Q: The target is a STAS/SEC14 domain-containing protein from Sphingomonadaceae: MISVSYEEESGIVCTIASGLASVEEFEAYMPRAVELMQRSRARHGRSLHLVDAADNPVQARDTFDHITEVSSPAMEDEDRCAVIVHSTLARMQINRMGDSFVRRFFADREEARTWLLDEAQAEVGQ

The starting binder is a nanobody, numbered sequentially along its chain: DVQLVESGGGLVQPGGSLRLSCAASESIAGYLVMAWYRQGPGEQRELVAVIFITGKPFYADSVKGRFTISRDNAKNMVYLLMSNLRPEDTAVYYCNRNSRGPWGQGTQVTVSS

In silico complex, binder last:
Amino acid sequence: MISVSYEEESGIVCTIASGLASVEEFEAYMPRAVELMQRSRARHGRSLHLVDAADNPVQARDTFDHITEVSSPAMEDEDRCAVIVHSTLARMQINRMGDSFVRRFFADREEARTWLLDEAQAEVGQ
Amino acid sequence: DVQLVESGGGLVQPGGSLRLSCAASESIAGYLVMAWYRQGPGEQRELVAVIFITGKPFYADSVKGRFTISRDNAKNMVYLLMSNLRPEDTAVYYCNRNSRGPWGQGTQVTVSS
Repeated sequence: MISVSYEEESGIVCTIASGLASVEEFEAYMPRAVELMQRSRARHGRSLHLVDAADNPVQARDTFDHITEVSSPAMEDEDRCAVIVHSTLARMQINRMGDSFVRRFFADREEARTWLLDEAQAEVGQ
Repeated sequence: DVQLVESGGGLVQPGGSLRLSCAASESIAGYLVMAWYRQGPGEQRELVAVIFITGKPFYADSVKGRFTISRDNAKNMVYLLMSNLRPEDTAVYYCNRNSRGPWGQGTQVTVSS
């Protein structure tokens, strides 16, 4: 299962991923995720994306790879992504992907949200 | 790793059409998405269109209704049919499965009278 929502108060895009997601679920996810990332970017100068993959640690790597593949086309260099994952092995594997945007891993949702909001205040390159 | 070769670019007048091609060195049948990006002079690379493994497309607002993305998994090809071209469509066009690279050389599209 994969879903996306938008926190109006913060302007953070929230993805929740648990278990396997079908191709149909990713197809429905993609347009909504892109729209919400654009909304976040319009508000902050960069999109703030929180990915909660903690509920299914056995599949966290595979689920994260699918989310990244679907959402990656809309990502920009200044965007920020916080990933909630509990497995140290999954964290190390995902961290080797070499993205151009900033991504960090957290075990705690509130730490992830705090980091994203701090990054929203950071100067966009100039 | 996979190599991506873009082609079909050129010089065209406003209102014209072009068909871009992307040849992959290995199978794309398992890729959930393929996409076209473009980078104009002094600009960051931006998403143009996405094509899902099922054939369902997604377009940036700036090109919606004018461009058509398609995918031929059997031939390892992705296409972008561009119609009603405008000067602001001038850019180097790239295909990729994601925004991270590696990138091909791209194909230059220049829309000028």

How does it sit?

A: Mostly against target helices. Binder L32 in CDR1 and F52 and F58 in CDR2 cover a largely hydrophobic patch including target V23, F26, M30, P31 and V34. Framework Y37 and L47 rest on target P73, while R97 and R100 in CDR3 form salt bridges with target E69 and D99. All structures and effects on binding here are computed predictions, not measurements.

Q: Trial 1 changes binder F to G at position 58 and N to F at 98. F58 lies against target P31 and V34, and N98 grazes target S72. What is the expected affinity change?

A: A large decrease, with no reliable pose. Stripping away the ring at 58 or adding bulk at 98 could be responsible.

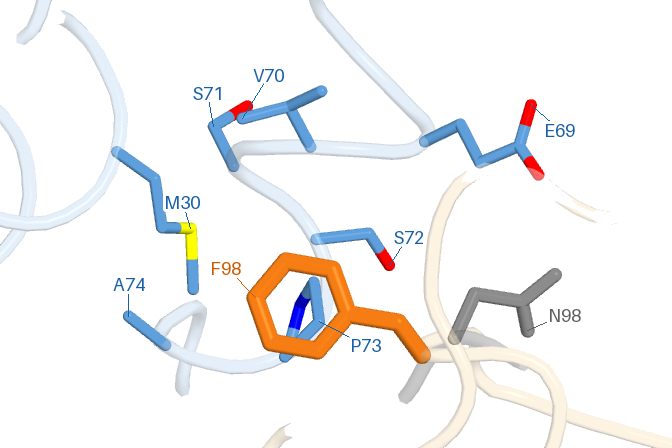
N to F at 98, overlaid on the earlier pose, with the old side chain gray, the new one orange and target residues including S72 and P73 blue. In every panel, a dashed line is a polar contact in that particular model; the text counts only contacts that most of the models share.

Q: Trial 2 changes Y to S at 31, L to A at 32, F to A at 52 and F to S at 58. Y31 skims target E69, and the others cover the hydrophobic patch. Which way does predicted affinity move?

A: Sharply downward. The binder cannot be placed with confidence, probably because small side chains leave the patch uncovered.

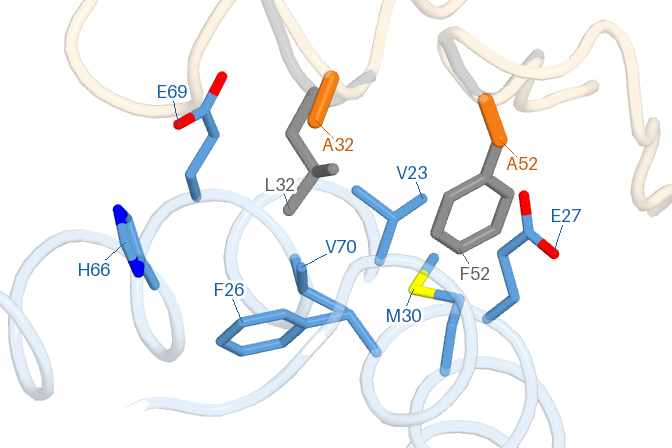
L to A at 32 and F to A at 52, overlaid on the earlier pose near target V23, F26 and M30.

Q: Trial 3 changes T to D at 54, where threonine hydrogen-bonds to target E27. Does it at least match the starting design?

A: No, predicted binding falls far short. No dependable pose emerges, and aspartate plausibly repels that glutamate.

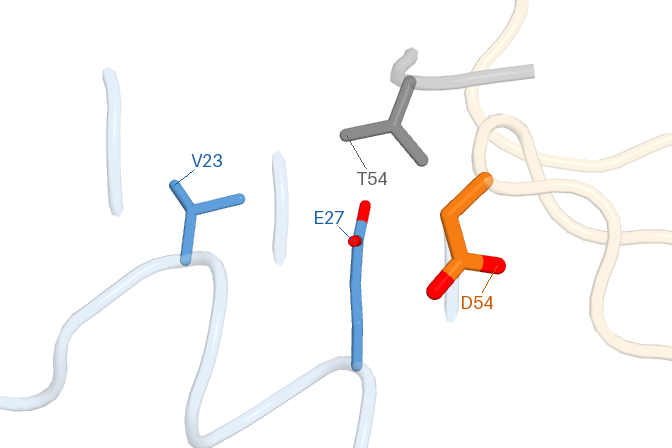
T to D at 54, with target V23 and E27.

Q: Trial 4 changes L to D at 32 and F to W at 52. L32 touches target V23, F26 and V70, and F52 touches target F26, E27 and M30. What should happen to affinity?

A: A decrease is predicted, and the pose is uncertain. Burying a charge may be costly, or tryptophan may be too big.

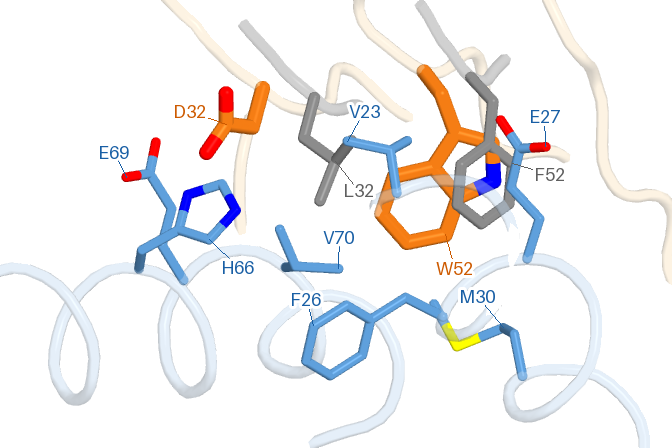
L to D at 32 and F to W at 52, with target V23, F26 and M30.

Q: Trial 5 changes that same L to M at 32, plus S to N at 99, where serine hydrogen-bonds to target S72. Where does modelled affinity go?

A: Upward, so this becomes the working design, the base for further substitutions. M32 contacts target H66, E69 and V70. N99 meets target P73 and hydrogen-bonds to the backbone of target M75, though binder R100 loses its salt bridge. Longer reach at either position may help.

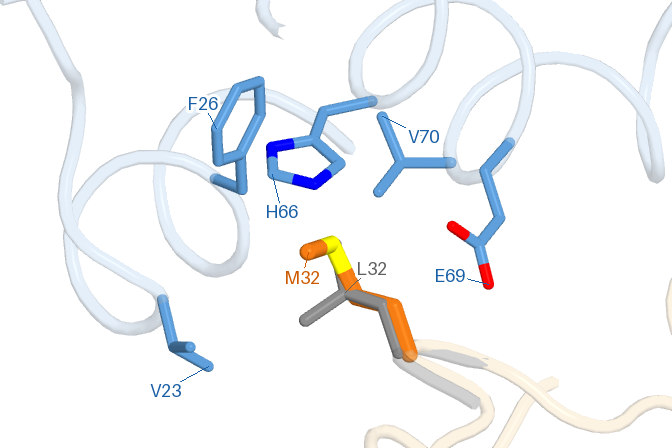
L to M at 32, with target H66, E69 and V70.

Q: Trial 6 changes G to F at 101, where glycine has no lasting contact. Is it at least as good as the working design?

A: Yes, it is predicted to surpass it, and is kept. Binder F101 lies against target D99 and S100, and backbone hydrogen bonds join it to target G98 and binder N99 to target S100. Binder Q44 also reaches target E78. A few contacts elsewhere go, but better anchoring of CDR3 likely outweighs them.

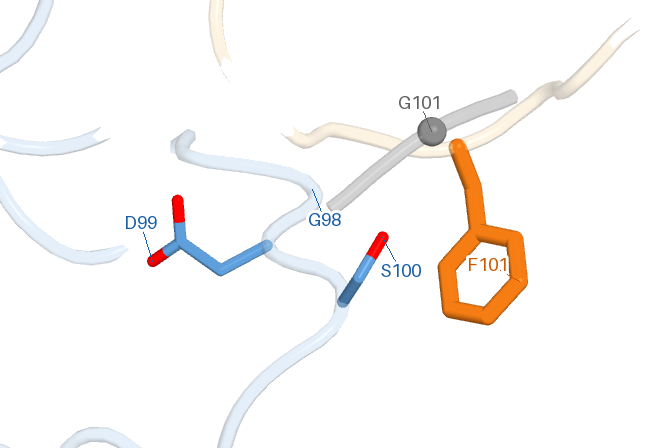
G to F at 101 near target G98, D99 and S100, with the old binder overlaid on the new pose.

Q: Trial 7 changes F to K at 58 and N to M at 99. F58 covers target M30, P31 and V34, and N99 hydrogen-bonds to target M75 and S100. What affinity change is expected?

A: A large drop, with no trustworthy pose. Lysine brings charge to a hydrophobic surface and methionine lacks asparagine's amide, so either could hurt.

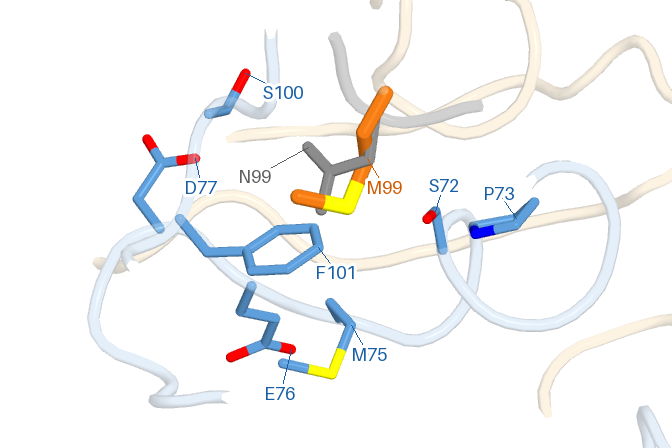
N to M at 99, overlaid on the earlier pose near target M75 and S100.

Q: Trial 8 changes Y to R at 31, V to F at 33, N to G at 98 and R to N at 100. Y31 and V33 brush target E69, N98 touches target P73, and R100 touches target M97. Which direction does predicted affinity take?

A: Upward, and all four join the working design. R31 forms a salt bridge with target E69 as binder R97 loses its own, and F33 nestles against target F26, E69 and P73. G98 and N100 contact little, suggesting the gain comes from CDR1, though this trial cannot separate the substitutions.

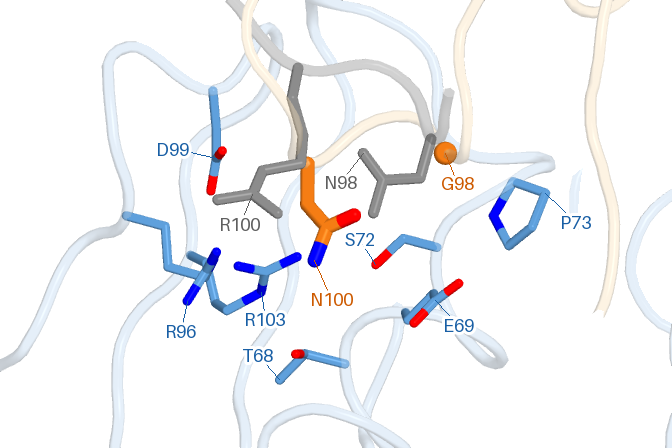
R to N at 100 and N to G at 98, with target P73, D99 and R103.

Q: Trial 9 changes A to S at 29, I to N at 53, N to S at 99 and N to R at 100. A29 and N100 contact little, I53 touches target V23, and N99 bonds to target M75's backbone. Does it hold level with the working design?

A: No, its expected affinity is far lower. R100 reaches target M97, but N53 and S99 make only glancing contacts and S29 no steady one. The lost packing and hydrogen bond are likely causes.

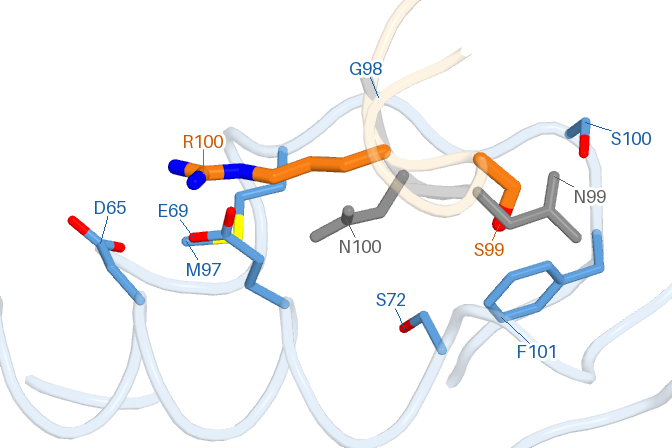
N to R at 100 and N to S at 99, with target S72, M97 and F101.

Q: Trial 10 changes V to T at 50, R to I at 97, N to G at 100 and P to E at 102. V50 grazes target M30, R97 and N100 graze target E69, and P102 has no stable partner. How is affinity expected to change?

A: It falls steeply, with no convincing pose. Such light contacts do not explain the loss.

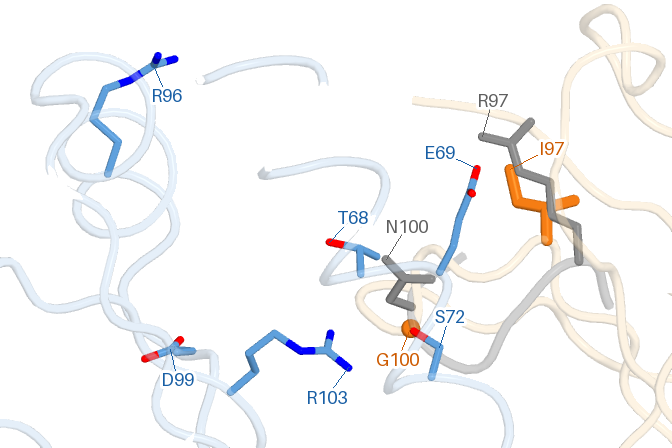
N to G at 100 and R to I at 97, with target T68, E69 and D99.

Q: Trial 11 changes F back to V at 33, where the ring meets target F26, E69 and P73. Which way does computed affinity go?

A: Far downward. V33 keeps only target E69, and binder Y37 and Q44 lose hydrogen bonds to the target backbone. This isolates the ring's value: it probably fills space that valine cannot.

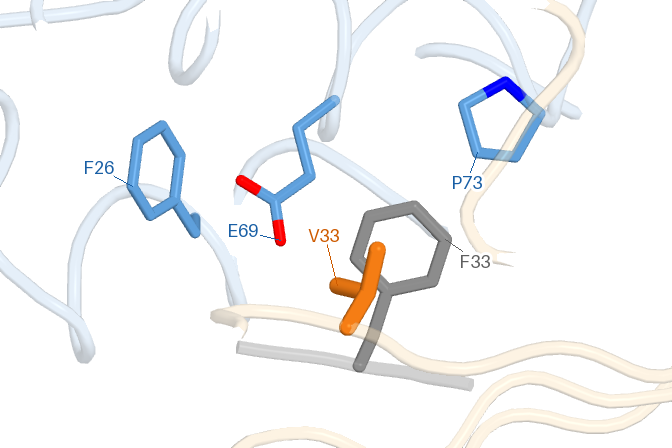
F to V at 33, with target F26, E69 and P73.

Q: Trial 12 changes M to L at 32, V to Y at 50, F to L at 52 and N to D at 100. M32 and F52 share target F26, while V50 and N100 touch only lightly. Does it measure up to the working design?

A: No, it is predicted to bind far more weakly, in a different pose. Y50 meets target V70 and P73, L52 meets target E69, and L32 and D100 disengage. Reshaping CDR2 may dislodge the binder from the patch.

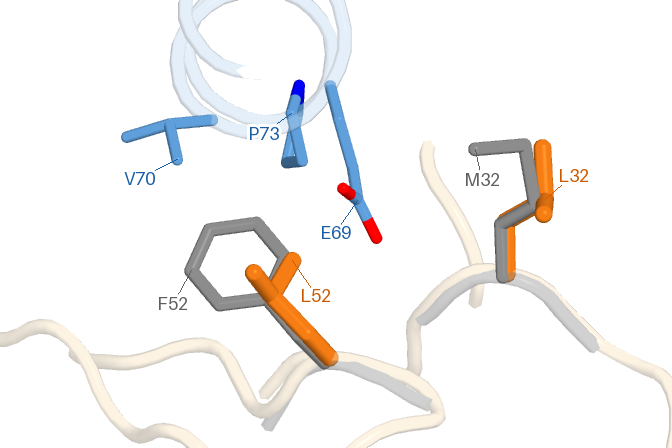
M to L at 32 and F to L at 52 near target E69, V70 and P73, with the old binder overlaid on the new pose.

Q: Trial 13 changes R to K at 31, F to Y at 33, F to H at 58 and R to Q at 97. R31, F33 and, faintly, R97 contact target E69, and F58 covers target P31 and V34. What is the predicted effect on affinity?

A: A large decrease, with a shifted pose. Y33 gains a hydrogen bond to target E69's backbone, but K31 and Q97 lose touch and H58 keeps only target P31. The missing salt bridge and reduced packing at 58 may both matter.

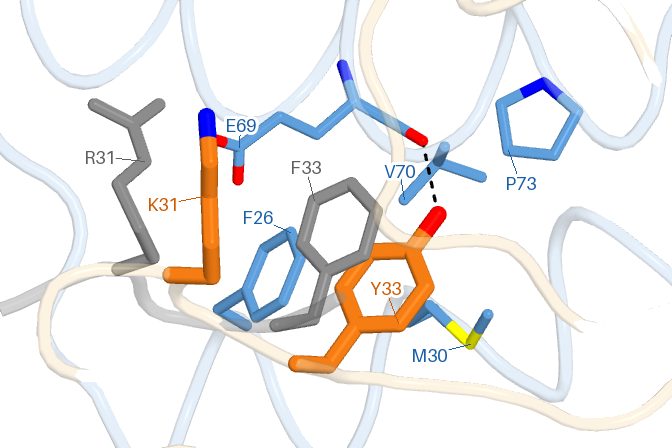
F to Y at 33 and R to K at 31, with target F26, M30 and E69.

Q: Trial 14 changes K to D at 56, where lysine forms a salt bridge with target E27. Does predicted affinity rise or fall?

A: It falls a long way, leaving no reliable pose. Attraction presumably turns to repulsion, echoing the aspartate at 54.

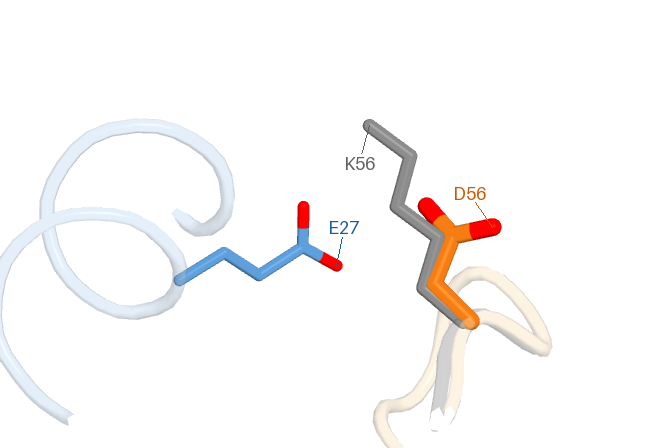
K to D at 56, with target E27.

Q: Trial 15 changes F to M at 58 and N to E at 99. F58 rests on target P31 and V34, and N99 meets target S72, M75 and F101. Does it clear the working design's bar?

A: No, modelled binding falls far below it, with no settled pose. Methionine may fit less well than a flat ring, and glutamate may be repelled by target E76 and D77.

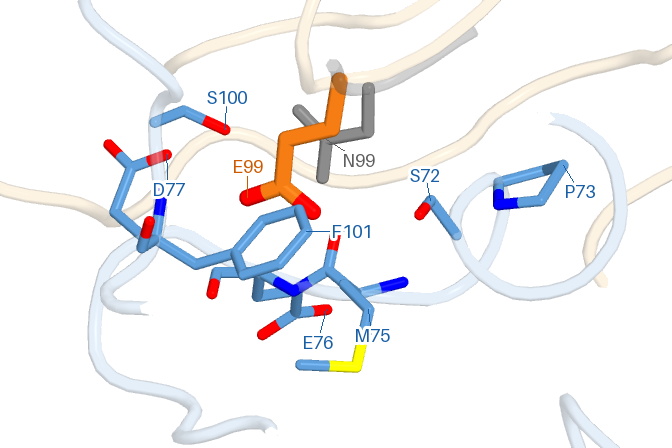
N to E at 99, overlaid on the earlier pose near target M75, E76 and D77.

Q: Trial 16 changes M to H at 32, where methionine touches target V23, F26 and H66. What change in affinity is expected?

A: A large loss. H32 contacts target H66 and E69 but leaves V23 and F26, and binder Q44 and N99 each lose a hydrogen bond. A polar ring seems a poor replacement for a flexible hydrophobic chain.

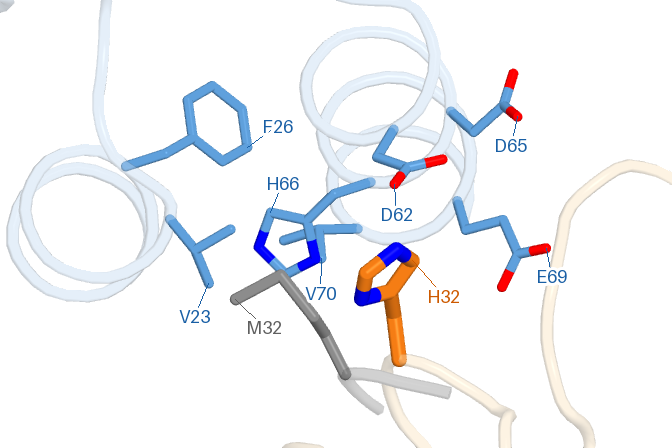
M to H at 32, with target V23, F26, H66 and E69.

Q: Which design is best overall?

A: The working design from trial 8, which also carries the substitutions from trials 5 and 6. It has a confidently modelled interface and is predicted to bind far better than the start. Its sequence is: DVQLVESGGGLVQPGGSLRLSCAASESIAGRMFMAWYRQGPGEQRELVAVIFITGKPFYADSVKGRFTISRDNAKNMVYLLMSNLRPEDTAVYYCNRGNNFPWGQGTQVTVSS

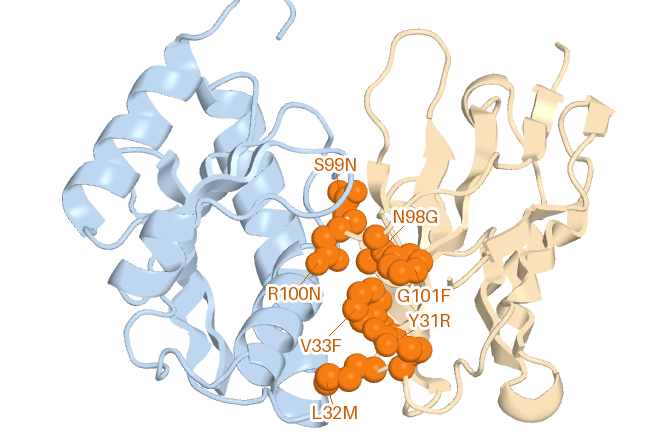
The whole final complex, target pale blue and binder pale orange, with side chains that differ from the start as orange spheres.

Q: What does this target want from a binder?

A: The predictions favor hydrophobic cover around target F26: methionine at binder position 32 and phenylalanine at 33, 52 and 58. They favor partners for the target's glutamates, with binder T54 and K56 at E27 and binder R31 at E69. In CDR3 they favor phenylalanine at 101 and a hydrogen-bonding asparagine at 99. Support is weaker for 31, 52, 58 and 99, which never change alone. They disfavor acidic side chains near target E27, polar ones at binder position 32, and shrinking the interface's aromatic rings.